Designing an antibody Fv against a Streptomyces maltotransferase domain-containing protein

This site asks an antibody to handle two kinds of chemistry at once. Its helices expose valine, isoleucine and alanine, which are best kept out of water, while an adjoining loop carries aspartates and an arginine, which are costly to bury without polar partners. The target is a maltotransferase domain-containing protein from an unclassified Streptomyces, and the sequence may cover just one domain.

Target sequence: GTDRWGAEVTPDAEGLWTYTVEAWGDPVTTWRHHAQIKIPAGMDTELVLEEGARLYERAATEVPSEQRQVLLIAAEHLRDDTRPATARLAAALTPQVDAVLSRYPLRELVTASEPLPLLV

Starting Fv: VH: QVQLQQSGAELMNPGASVKISCKSTGYTSIIYWLEWVKQRPGHGLEWMGEILVQSVSTNHNEKFKGKAIFTADASSNTAYMELSSLTSEDSAVYYCARDEKLDGRRLEYWGQGTLVTVSA VL: DVLMTQTPLSLPVSLGDQASISCRSSQTLLRRSSGRHVEWYLQKPGQSPKLLIYKTSNQASGVPDRVSGSGSGTDFTLKISRVEAEDLGVYYCFQYGRGPFTFGGGTKLEIK

Modelled complex:
Amino acid sequence: GTDRWGAEVTPDAEGLWTYTVEAWGDPVTTWRHHAQIKIPAGMDTELVLEEGARLYERAATEVPSEQRQVLLIAAEHLRDDTRPATARLAAALTPQVDAVLSRYPLRELVTASEPLPLLV
Amino acid sequence: QVQLQQSGAELMNPGASVKISCKSTGYTSIIYWLEWVKQRPGHGLEWMGEILVQSVSTNHNEKFKGKAIFTADASSNTAYMELSSLTSEDSAVYYCARDEKLDGRRLEYWGQGTLVTVSA
Amino acid sequence: DVLMTQTPLSLPVSLGDQASISCRSSQTLLRRSSGRHVEWYLQKPGQSPKLLIYKTSNQASGVPDRVSGSGSGTDFTLKISRVEAEDLGVYYCFQYGRGPFTFGGGTKLEIK
């Protein structure tokens, strides 16, 4: 496949503009993908679940206070070692969690371009 | 405090199906497991399984797979258990139970019980 | 499945006696972070079970100091230091460390 992304912008005036291109990682989405493979396979389950709990706690810091509890409770479920690993993972994948993460994703800056000129 | 209100007693014919409900009211966590417990006279208590109300993920006691189906409506904080192909062995009081604090407790709050009687 | 063997099945007492109820698991209930996941309940006639003890030794809210829990490995005990009338009923232990979760068979605490 190809790793190409695009966006359209329309300058509203003539002259010299500058722009930058930034790329962010989404570590929670990456973790969720890996967890959904490793946990059913029984691979590194305690390590994976603790990593997820810490990621959810980090993500919660970027969320308004009224919605933050959704992620913090999910992190507590990920650490609940009285249940099977698959049940613990399921608590992190609820629609309530999905909604908060969709609205307020945790971002890690991966790359940024130098400012680039554009003459319109 | 959390309170659990169950649906009323049921008198059923053999071979029929019955669906009982358990509604959580009062202060309630955003994400929680709801447990189902069976009590036959002379047979004590049996854990049937649990449902994560917000994602509808389940964790069954294998003994009750095929007999009990757990469902839930997160918007109303209500869990359901459907029992199929009823026999006299299904005559019992069925409880729902849950915790509220994620501090290692499991069956802290109990519903009042639902008596299911299957006529001979 | 973990079998929880609860003894005695019936425990007749006089008010003021000390009572001791034993529950033995067929496997260890140790978990990495918390250890022993055993709860104890009291069920009075016509009522739902009431949580008394969680995580082997912690008293639930509203449980009097005379009711205590202990145990390790496979052996778990509930003790009542001075039995009162309100303590009468059926006691159950419950393990939630290994699925499927299982109850003991019950112990009826009654006046002799």
């Amino acid at each position: 496949g190809t790793d190409r992304w695009g966006a359209e912008v329309t300058p509203d005036a003539e002259g010299l503009w500058t722009y930058t291109v930034e790329a962010w990682g989404d570590p929670v989405t990456t973790w969720r993908h890996h967890a959904q493979i490793k946990i059913p396979a029984g691979m590194d389950t305690e390590l994976v679940l603790e990593e997820g709990a810490r990621l959810y706690e980090r993500a919660a810091t970027e969320v308004p206070s009224e919605q933050r509890q959704v992620l913090l409770i999910a992190a507590e479920h990920l650490r609940d070692d009285t249940r099977p690993a698959t049940a613990r993972l399921a608590a992190a994948l609820t629609p309530q969690v999905d909604a908060v993460l969709s609205r307020y994703p945790l971002r890690e800056l991966v790359t940024a371009s130098e400012p680039l000129p554009l003459l319109v | 405090q959390v309170q659990l209100q169950q649906s009323g007693a049921e008198l059923m014919n053999p071979g029929a199906s019955v669906k009982i409900s358990c509604k959580s009211t009062g202060y309630t966590s955003i994400i929680y497991w709801l447990e189902w417990v069976k009590q036959r006279p002379g047979h004590g208590l049996e854990w049937m399984g649990e449902i994560l109300v917000q994602s509808v993920s389940t964790n069954h006691n294998e003994k009750f797979k095929g007999k009990a189906i757990f469902t839930a409506d997160a918007s109303s904080n209500t869990a359901y258990m459907e029992l199929s192909s009823l026999t006299s062995e299904d005559s019992a009081v069925y409880y729902c139970a849950r915790d509220e604090k994620l501090d290692g407790r499991r069956l802290e709050y109990w519903g009042q019980g639902t008596l299911v009687t299957v006529s001979a | 499945d973990v079998l929880m063997t609860q003894t005695p099945l019936s425990l007749p007492v006089s008010l003021g006696d000390q009572a001791s109820i034993s529950c033995r698991s067929s496997q260890t209930l140790l978990r990495r972070s918390s250890g022993r996941h055993v709860e104890w309940y009291l069920q009075k006639p016509g009522q739902s079970p009431k949580l008394l003890i969680y995580k082997t030794s912690n008293q639930a809210s509203g449980v009097p100091d005379r009711v205590s829990g202990s145990g390790s490995g496979t052996d778990f005990t509930l003790k009542i230091s001075r039995v009162e009338a309100e303590d009468l009923g059926v006691y159950y232990c419950f393990q939630y460390g290994r699925g499927p979760f299982t109850f003991g068979g019950g112990t009826k605490l009654e006046i002799k």

All structures and binding outcomes here come from computational predictions, not measurements. Numbering runs sequentially along each chain. Antibody residues are always marked VH or VL, and unmarked residues belong to the target.

In the starting model, VH Ile30 and VH Ile31 lie along the helix bearing Val70, Ile73 and His77. VH Trp33, VH Glu35 and VH Glu50 surround Arg83, VH Leu52 covers Ala90 and Ala91, and VL reaches Asp81 and Thr82. Each trial is compared with the parent sequence, meaning the best design up to that point.

Trial 1. Arginine goes in place of VH Gln54, which rests against Thr94 and Gln96, and phenylalanine in place of VH Leu102, which contacts Glu76 and His77. The variant ranks worse and is dropped. The phenylalanine keeps the leucine's partners, but the arginine loses Thr94. VH Ile30 also leaves Val70, and VH Ile31 loses its backbone hydrogen bond to His77. The larger side chains may disturb the fit along the helices, though neither can be blamed individually.

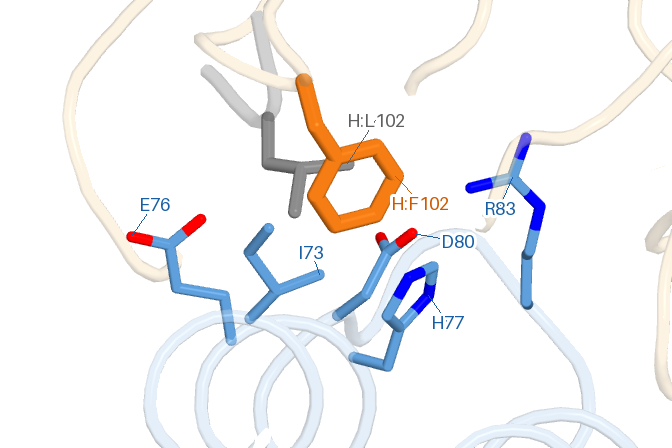
Phenylalanine in place of VH Leu102 near Glu76 and His77, with the old side chain gray, the new one orange and target residues blue. Dashes in these pictures mark polar contacts in a single prediction; a bond that most other predictions lack is treated as absent in the text.

Trial 2. The mutations are tyrosine in place of VH Ile30, which touches Val70, and methionine in place of VH Asn59, which touches Pro84. This pair underperforms badly in silico, so the parent sequence stays. The model cannot place the variant reliably on the target, leaving no contacts to explain the result.

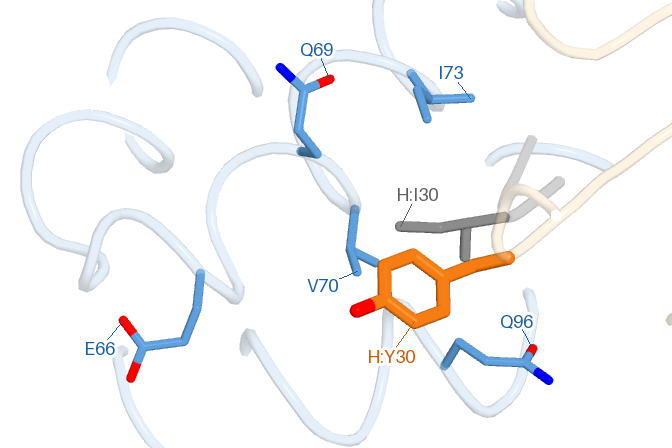
Tyrosine in place of VH Ile30, shown with Gln69, Val70 and Ile73.

Trial 3. Histidine goes in place of VH Tyr32, which grazes His77, and isoleucine in place of VH Lys101, which has no consistent partner. The variant outperforms the parent sequence in silico, and both mutations are carried forward. The histidine remains marginal, whereas the isoleucine packs against Glu76, His77 and Asp80, and neighboring VH Leu102 gains Gln69 and Ile73. A compact, branched side chain plausibly seats CDR-H3 on this helix better than a flexible lysine, although the two mutations are not tested separately.

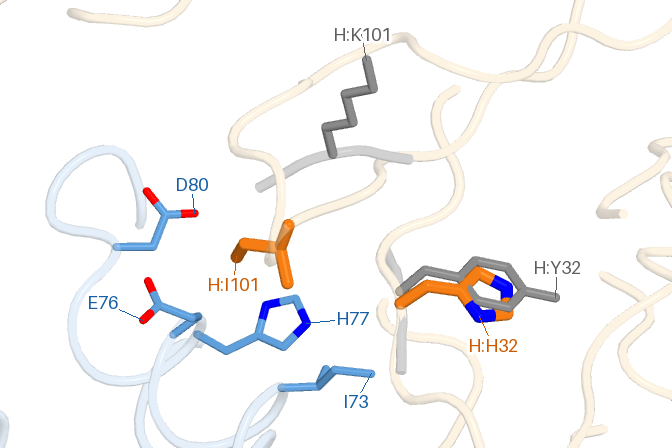
Isoleucine in place of VH Lys101 and histidine in place of VH Tyr32, beside Ile73, Glu76, His77 and Asp80.

Trial 4. CDR-L3 receives glutamine in place of VL Gly99, which makes no lasting contact, and tyrosine in place of VL Phe101, which just reaches Thr82. Together they are predicted to stabilize the complex, and both join the parent sequence. The tyrosine hydrogen-bonds to the Thr82 backbone, while the glutamine brushes Thr82, Arg83 and Pro84. The added hydroxyl may help by satisfying a backbone polar group without giving up the ring, but the glutamine could also contribute.

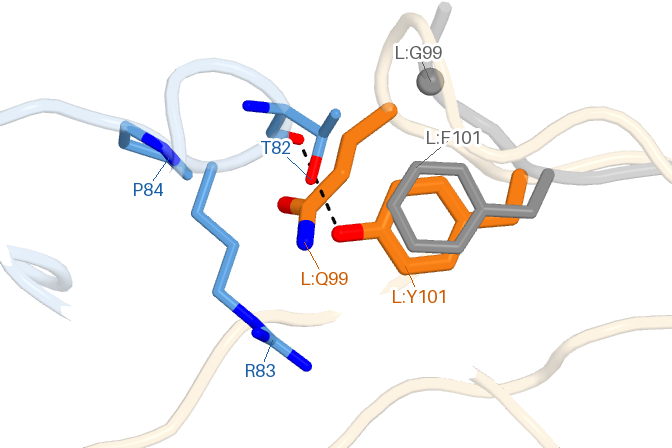
Tyrosine in place of VL Phe101 and glutamine in place of VL Gly99, with Thr82, Arg83 and Pro84.

Trial 5. Leucine goes in place of VH His32, glutamate in place of VH Asp99, and lysine in place of VL Arg31. The histidine skims His77, the aspartate skims His77 and Arg83, and the arginine hydrogen-bonds to the Asp81 backbone. The ranking is essentially unchanged, and none is kept. The leucine packs against Ile73 and His77, and the glutamate hydrogen-bonds to His77 and pairs with Arg83. However, the glutamate also approaches negatively charged Asp80, the lysine lacks the arginine's hydrogen bond, and VH Ile31 loses its own to His77. Gains and losses may cancel.

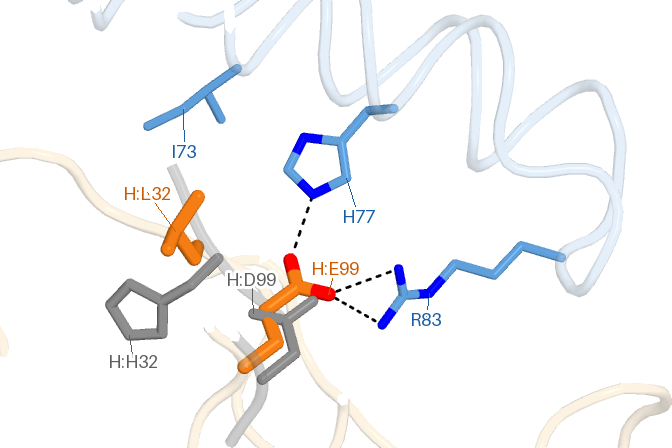
Glutamate in place of VH Asp99 and leucine in place of VH His32, near Ile73, His77 and Arg83.

Trial 6. This trial puts threonine in place of VH Ser57, which lightly touches Ala90, and threonine in place of VL Arg32, which forms salt bridges with Glu46 and Asp81. It ranks about level with the parent sequence, which is retained. VH Thr57 sits against Ala90, while VL Thr32 has no regular partner. Either the new packing compensates, or those salt bridges are worth little, as is common when water competes for the charges.

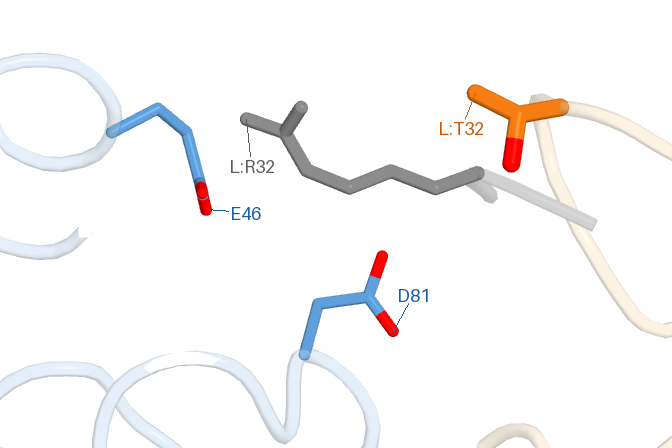
Threonine in place of VL Arg32, shown with Glu46 and Asp81.

Trial 7. Asparagine goes in place of VL Arg32, the partner of Glu46 and Asp81. With it come tyrosine in place of VL His37 and tryptophan in place of VL Tyr101, where both old residues contact Thr82. Predicted binding hardly moves, and the mutations are set aside. The asparagine loses the salt bridges, the new tyrosine hydrogen-bonds to Asp81, and the tryptophan keeps the Thr82 backbone bond while packing against Thr82 and Arg83. This suggests that more than one aromatic hydrogen-bond donor can serve at VL position 101.

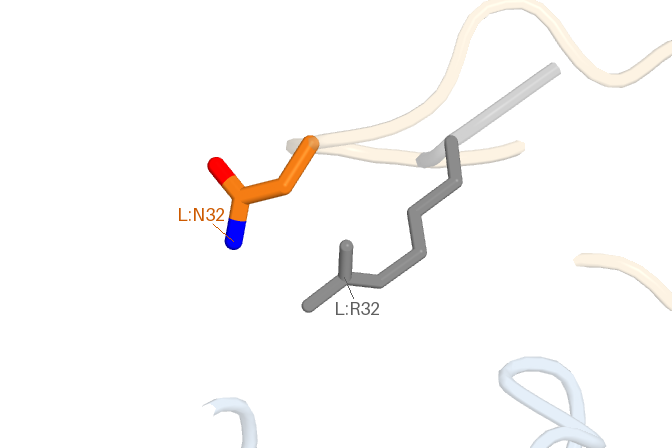
Asparagine in place of VL Arg32, with the old binder overlaid on the new pose and no target residue near enough to draw.

Trial 8. The variant has threonine in place of VH Ser29, lysine in place of VH Leu52, and lysine in place of VH Arg106. The serine has no stable contact, the leucine covers Ala90 and Ala91, and the arginine pairs with Asp80 and hydrogen-bonds to Thr82. It ranks far worse and is discarded. No trustworthy pose emerges, so any explanation is tentative. Burying a charge against the alanines would probably be costly, and lysine may not reproduce arginine's bonding geometry.

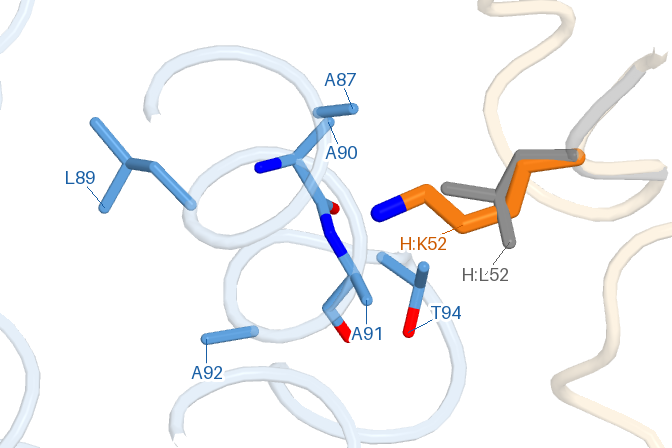
Lysine in place of VH Leu52, with the variant overlaid on the earlier design's pose near Ala87, Ala90 and Ala91.

Trial 9. Leucine goes in place of both VH Ile30 and VH Ser57, which graze Ile73 and Ala90 respectively, and methionine in place of VH Ile101, which lies against Glu76, His77 and Asp80. The combination is predicted to destabilize the complex and is not kept. VH Leu30 now packs against Gln69, Val70 and Ile73, VH Leu57 reaches Ala87, and the methionine keeps the isoleucine's partners. VH Asn59 loses Pro84, but the contacts do not clearly account for the decline.

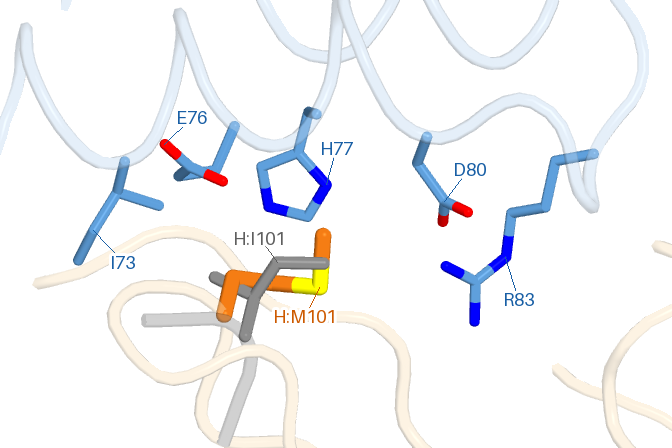
Methionine in place of VH Ile101, beside Glu76, His77 and Asp80.

Trial 10. Lysine goes in place of VH Asn59, which rests on Pro84, and phenylalanine in place of VL Tyr96, which skims Thr82. The parent sequence stays, as this variant underperforms in silico. The lysine keeps Pro84 and adds Ala87 and a hydrogen bond to Thr86, while the phenylalanine remains peripheral. These contacts show no obvious defect. Extra positive charge in the region of Arg83, or the missing tyrosine hydroxyl, might be responsible.

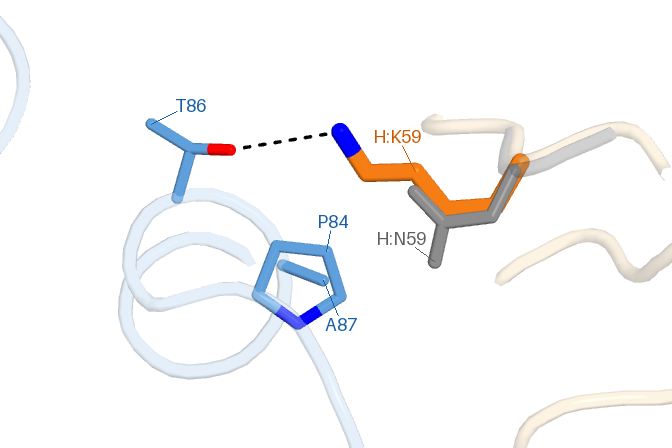
Lysine in place of VH Asn59, with Pro84, Thr86 and Ala87.

Trial 11. Aspartate goes in place of VH Arg106, which bonds to Asp80 and Thr82 but sits near the like charge of Arg83, and tyrosine in place of VL Gly97, which brushes Thr82. The result ranks worse and is left behind. The aspartate pairs with Arg83 but gives up the arginine's bonds. VL Arg36 takes up Asp80 and itself comes near Arg83, while VL His37 loses Thr82. The charge reversal may simply relocate the repulsion while disrupting a useful network.

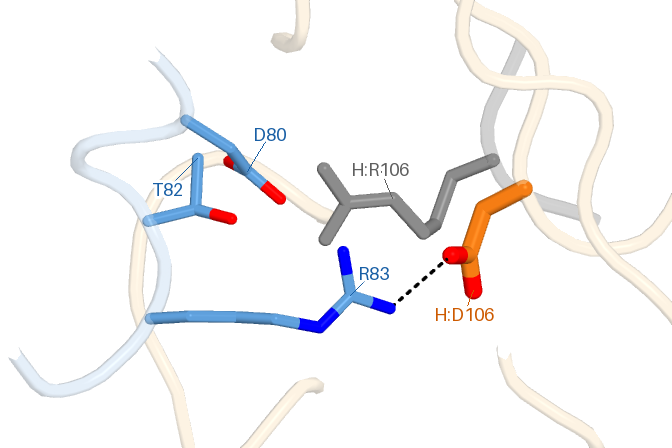
Aspartate in place of VH Arg106, near Asp80, Thr82 and Arg83.

Trial 12. The mutations are tyrosine in place of VH Trp33, which lies against Arg83 and Ala87, and phenylalanine in place of VH Asp99, which lightly touches His77 and Arg83. They are predicted to destabilize the complex greatly, and neither is kept. The tyrosine contacts His77 and Arg83 and hydrogen-bonds to the Ala87 backbone, but the phenylalanine only grazes Arg83, and VH Arg106 loses its salt bridge to Asp80. Shrinking the aromatic cover while removing a nearby acid probably makes a poorer pocket for Arg83.

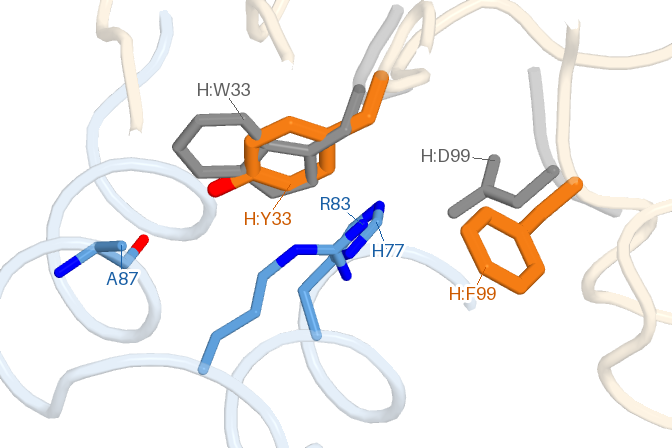
Tyrosine in place of VH Trp33 and phenylalanine in place of VH Asp99, with His77, Arg83 and Ala87.

Trial 13. Serine goes in place of VL Arg32, which pairs with Glu46 and Asp81, and phenylalanine in place of VL Gly97, at the edge of Thr82. The outcome is roughly a tie in silico, leaving the parent sequence as it is. The serine has no lasting contact, the phenylalanine only brushes Asp81 and Thr82, and VL Arg31 gains a salt bridge to Asp81. That neighbor may cover for the missing arginine.

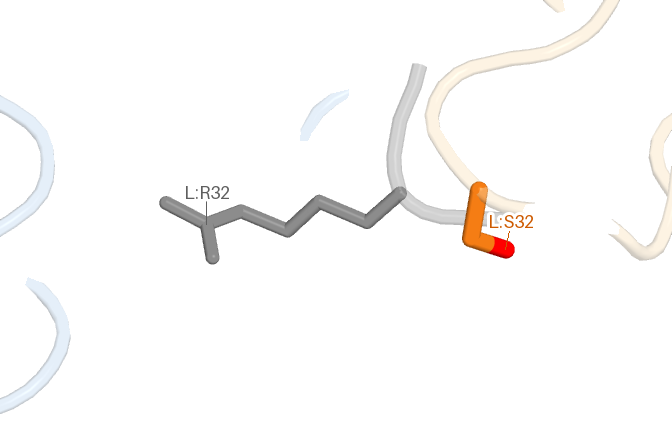
Serine in place of VL Arg32, with the old binder superimposed on the new pose and no target residue within drawing range.

Trial 14. Leucine goes in place of VH Ile31, aspartate in place of VH Gln54, and asparagine in place of VH Ser55. The isoleucine contacts His77, Ala91 and Thr94, the glutamine contacts Thr94 and Gln96, and the serine skims Ala90 and Thr94. The variant ranks better and becomes the parent sequence. The leucine keeps the backbone bond to His77 and packs against Val70, Ile73 and Gln96. The aspartate hydrogen-bonds to Thr94 and the Gln96 backbone, and the asparagine to the Ala90 backbone. VH Tyr27 also gains Val70, while VH Thr28 and VH His32 gain Ile73. A short acid plausibly suits the start of the helix at Pro95, where backbone amides lack helical partners, but credit belongs to the mutations jointly.

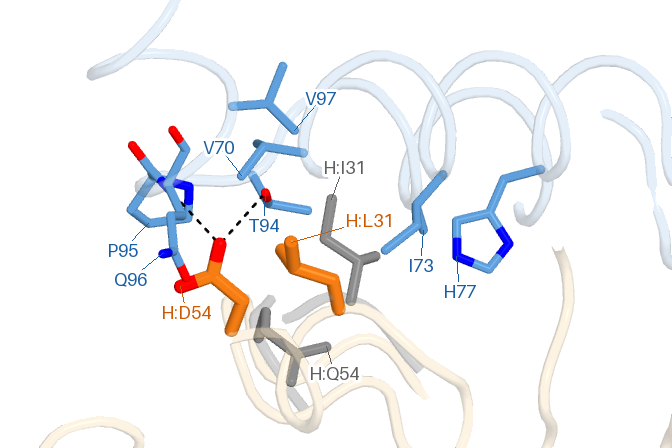
Leucine in place of VH Ile31 and aspartate in place of VH Gln54, with Val70, Ile73, His77, Thr94, Pro95 and Gln96.

The best design combines the mutations of trials 3, 4 and 14. It ranks far better than the starting Fv, and its interface is predicted with confidence.

Final Fv: VH: QVQLQQSGAELMNPGASVKISCKSTGYTSILHWLEWVKQRPGHGLEWMGEILVDNVSTNHNEKFKGKAIFTADASSNTAYMELSSLTSEDSAVYYCARDEILDGRRLEYWGQGTLVTVSA VL: DVLMTQTPLSLPVSLGDQASISCRSSQTLLRRSSGRHVEWYLQKPGQSPKLLIYKTSNQASGVPDRVSGSGSGTDFTLKISRVEAEDLGVYYCFQYGRQPYTFGGGTKLEIK

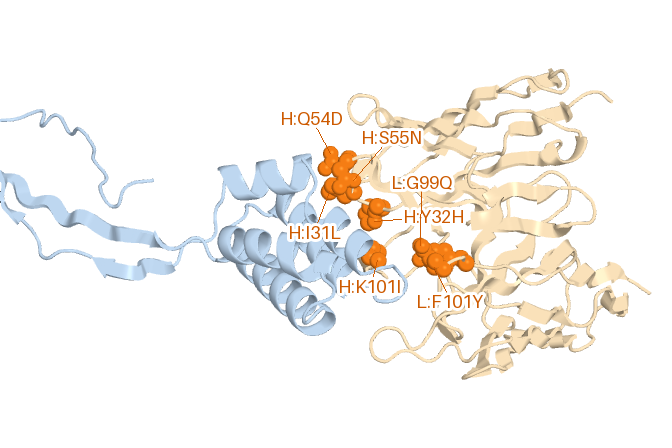
The whole final complex, with the target pale blue, the binder pale orange and side chains that differ from the start as orange spheres.

Along the helix from Gln69 to His77, the predictions favor branched aliphatic side chains: VH Leu31, VH Ile101 and VH Leu102. Around Arg83 they favor a broad aromatic ring with nearby acids, supplied by VH Trp33, VH Glu35, VH Glu50 and VH Asp99. Asp80 and Thr82 are matched by VH Arg106, and the Thr82 backbone by an aromatic donor such as VL Tyr101. From Ala90 to Gln96, the preferred design combines nonpolar VH Leu52 with short polar residues, VH Asp54 and VH Asn55. VL Arg32 appears replaceable despite its modelled salt bridges.

The predictions argue against positive charge at VH positions 52, 54 and 59, aromatic rings at VH positions 30 and 102, replacing VH Arg106, and stripping the tryptophan and an acid from the Arg83 pocket. Each of these warnings comes from mutations made in combination, so none is established for a single position.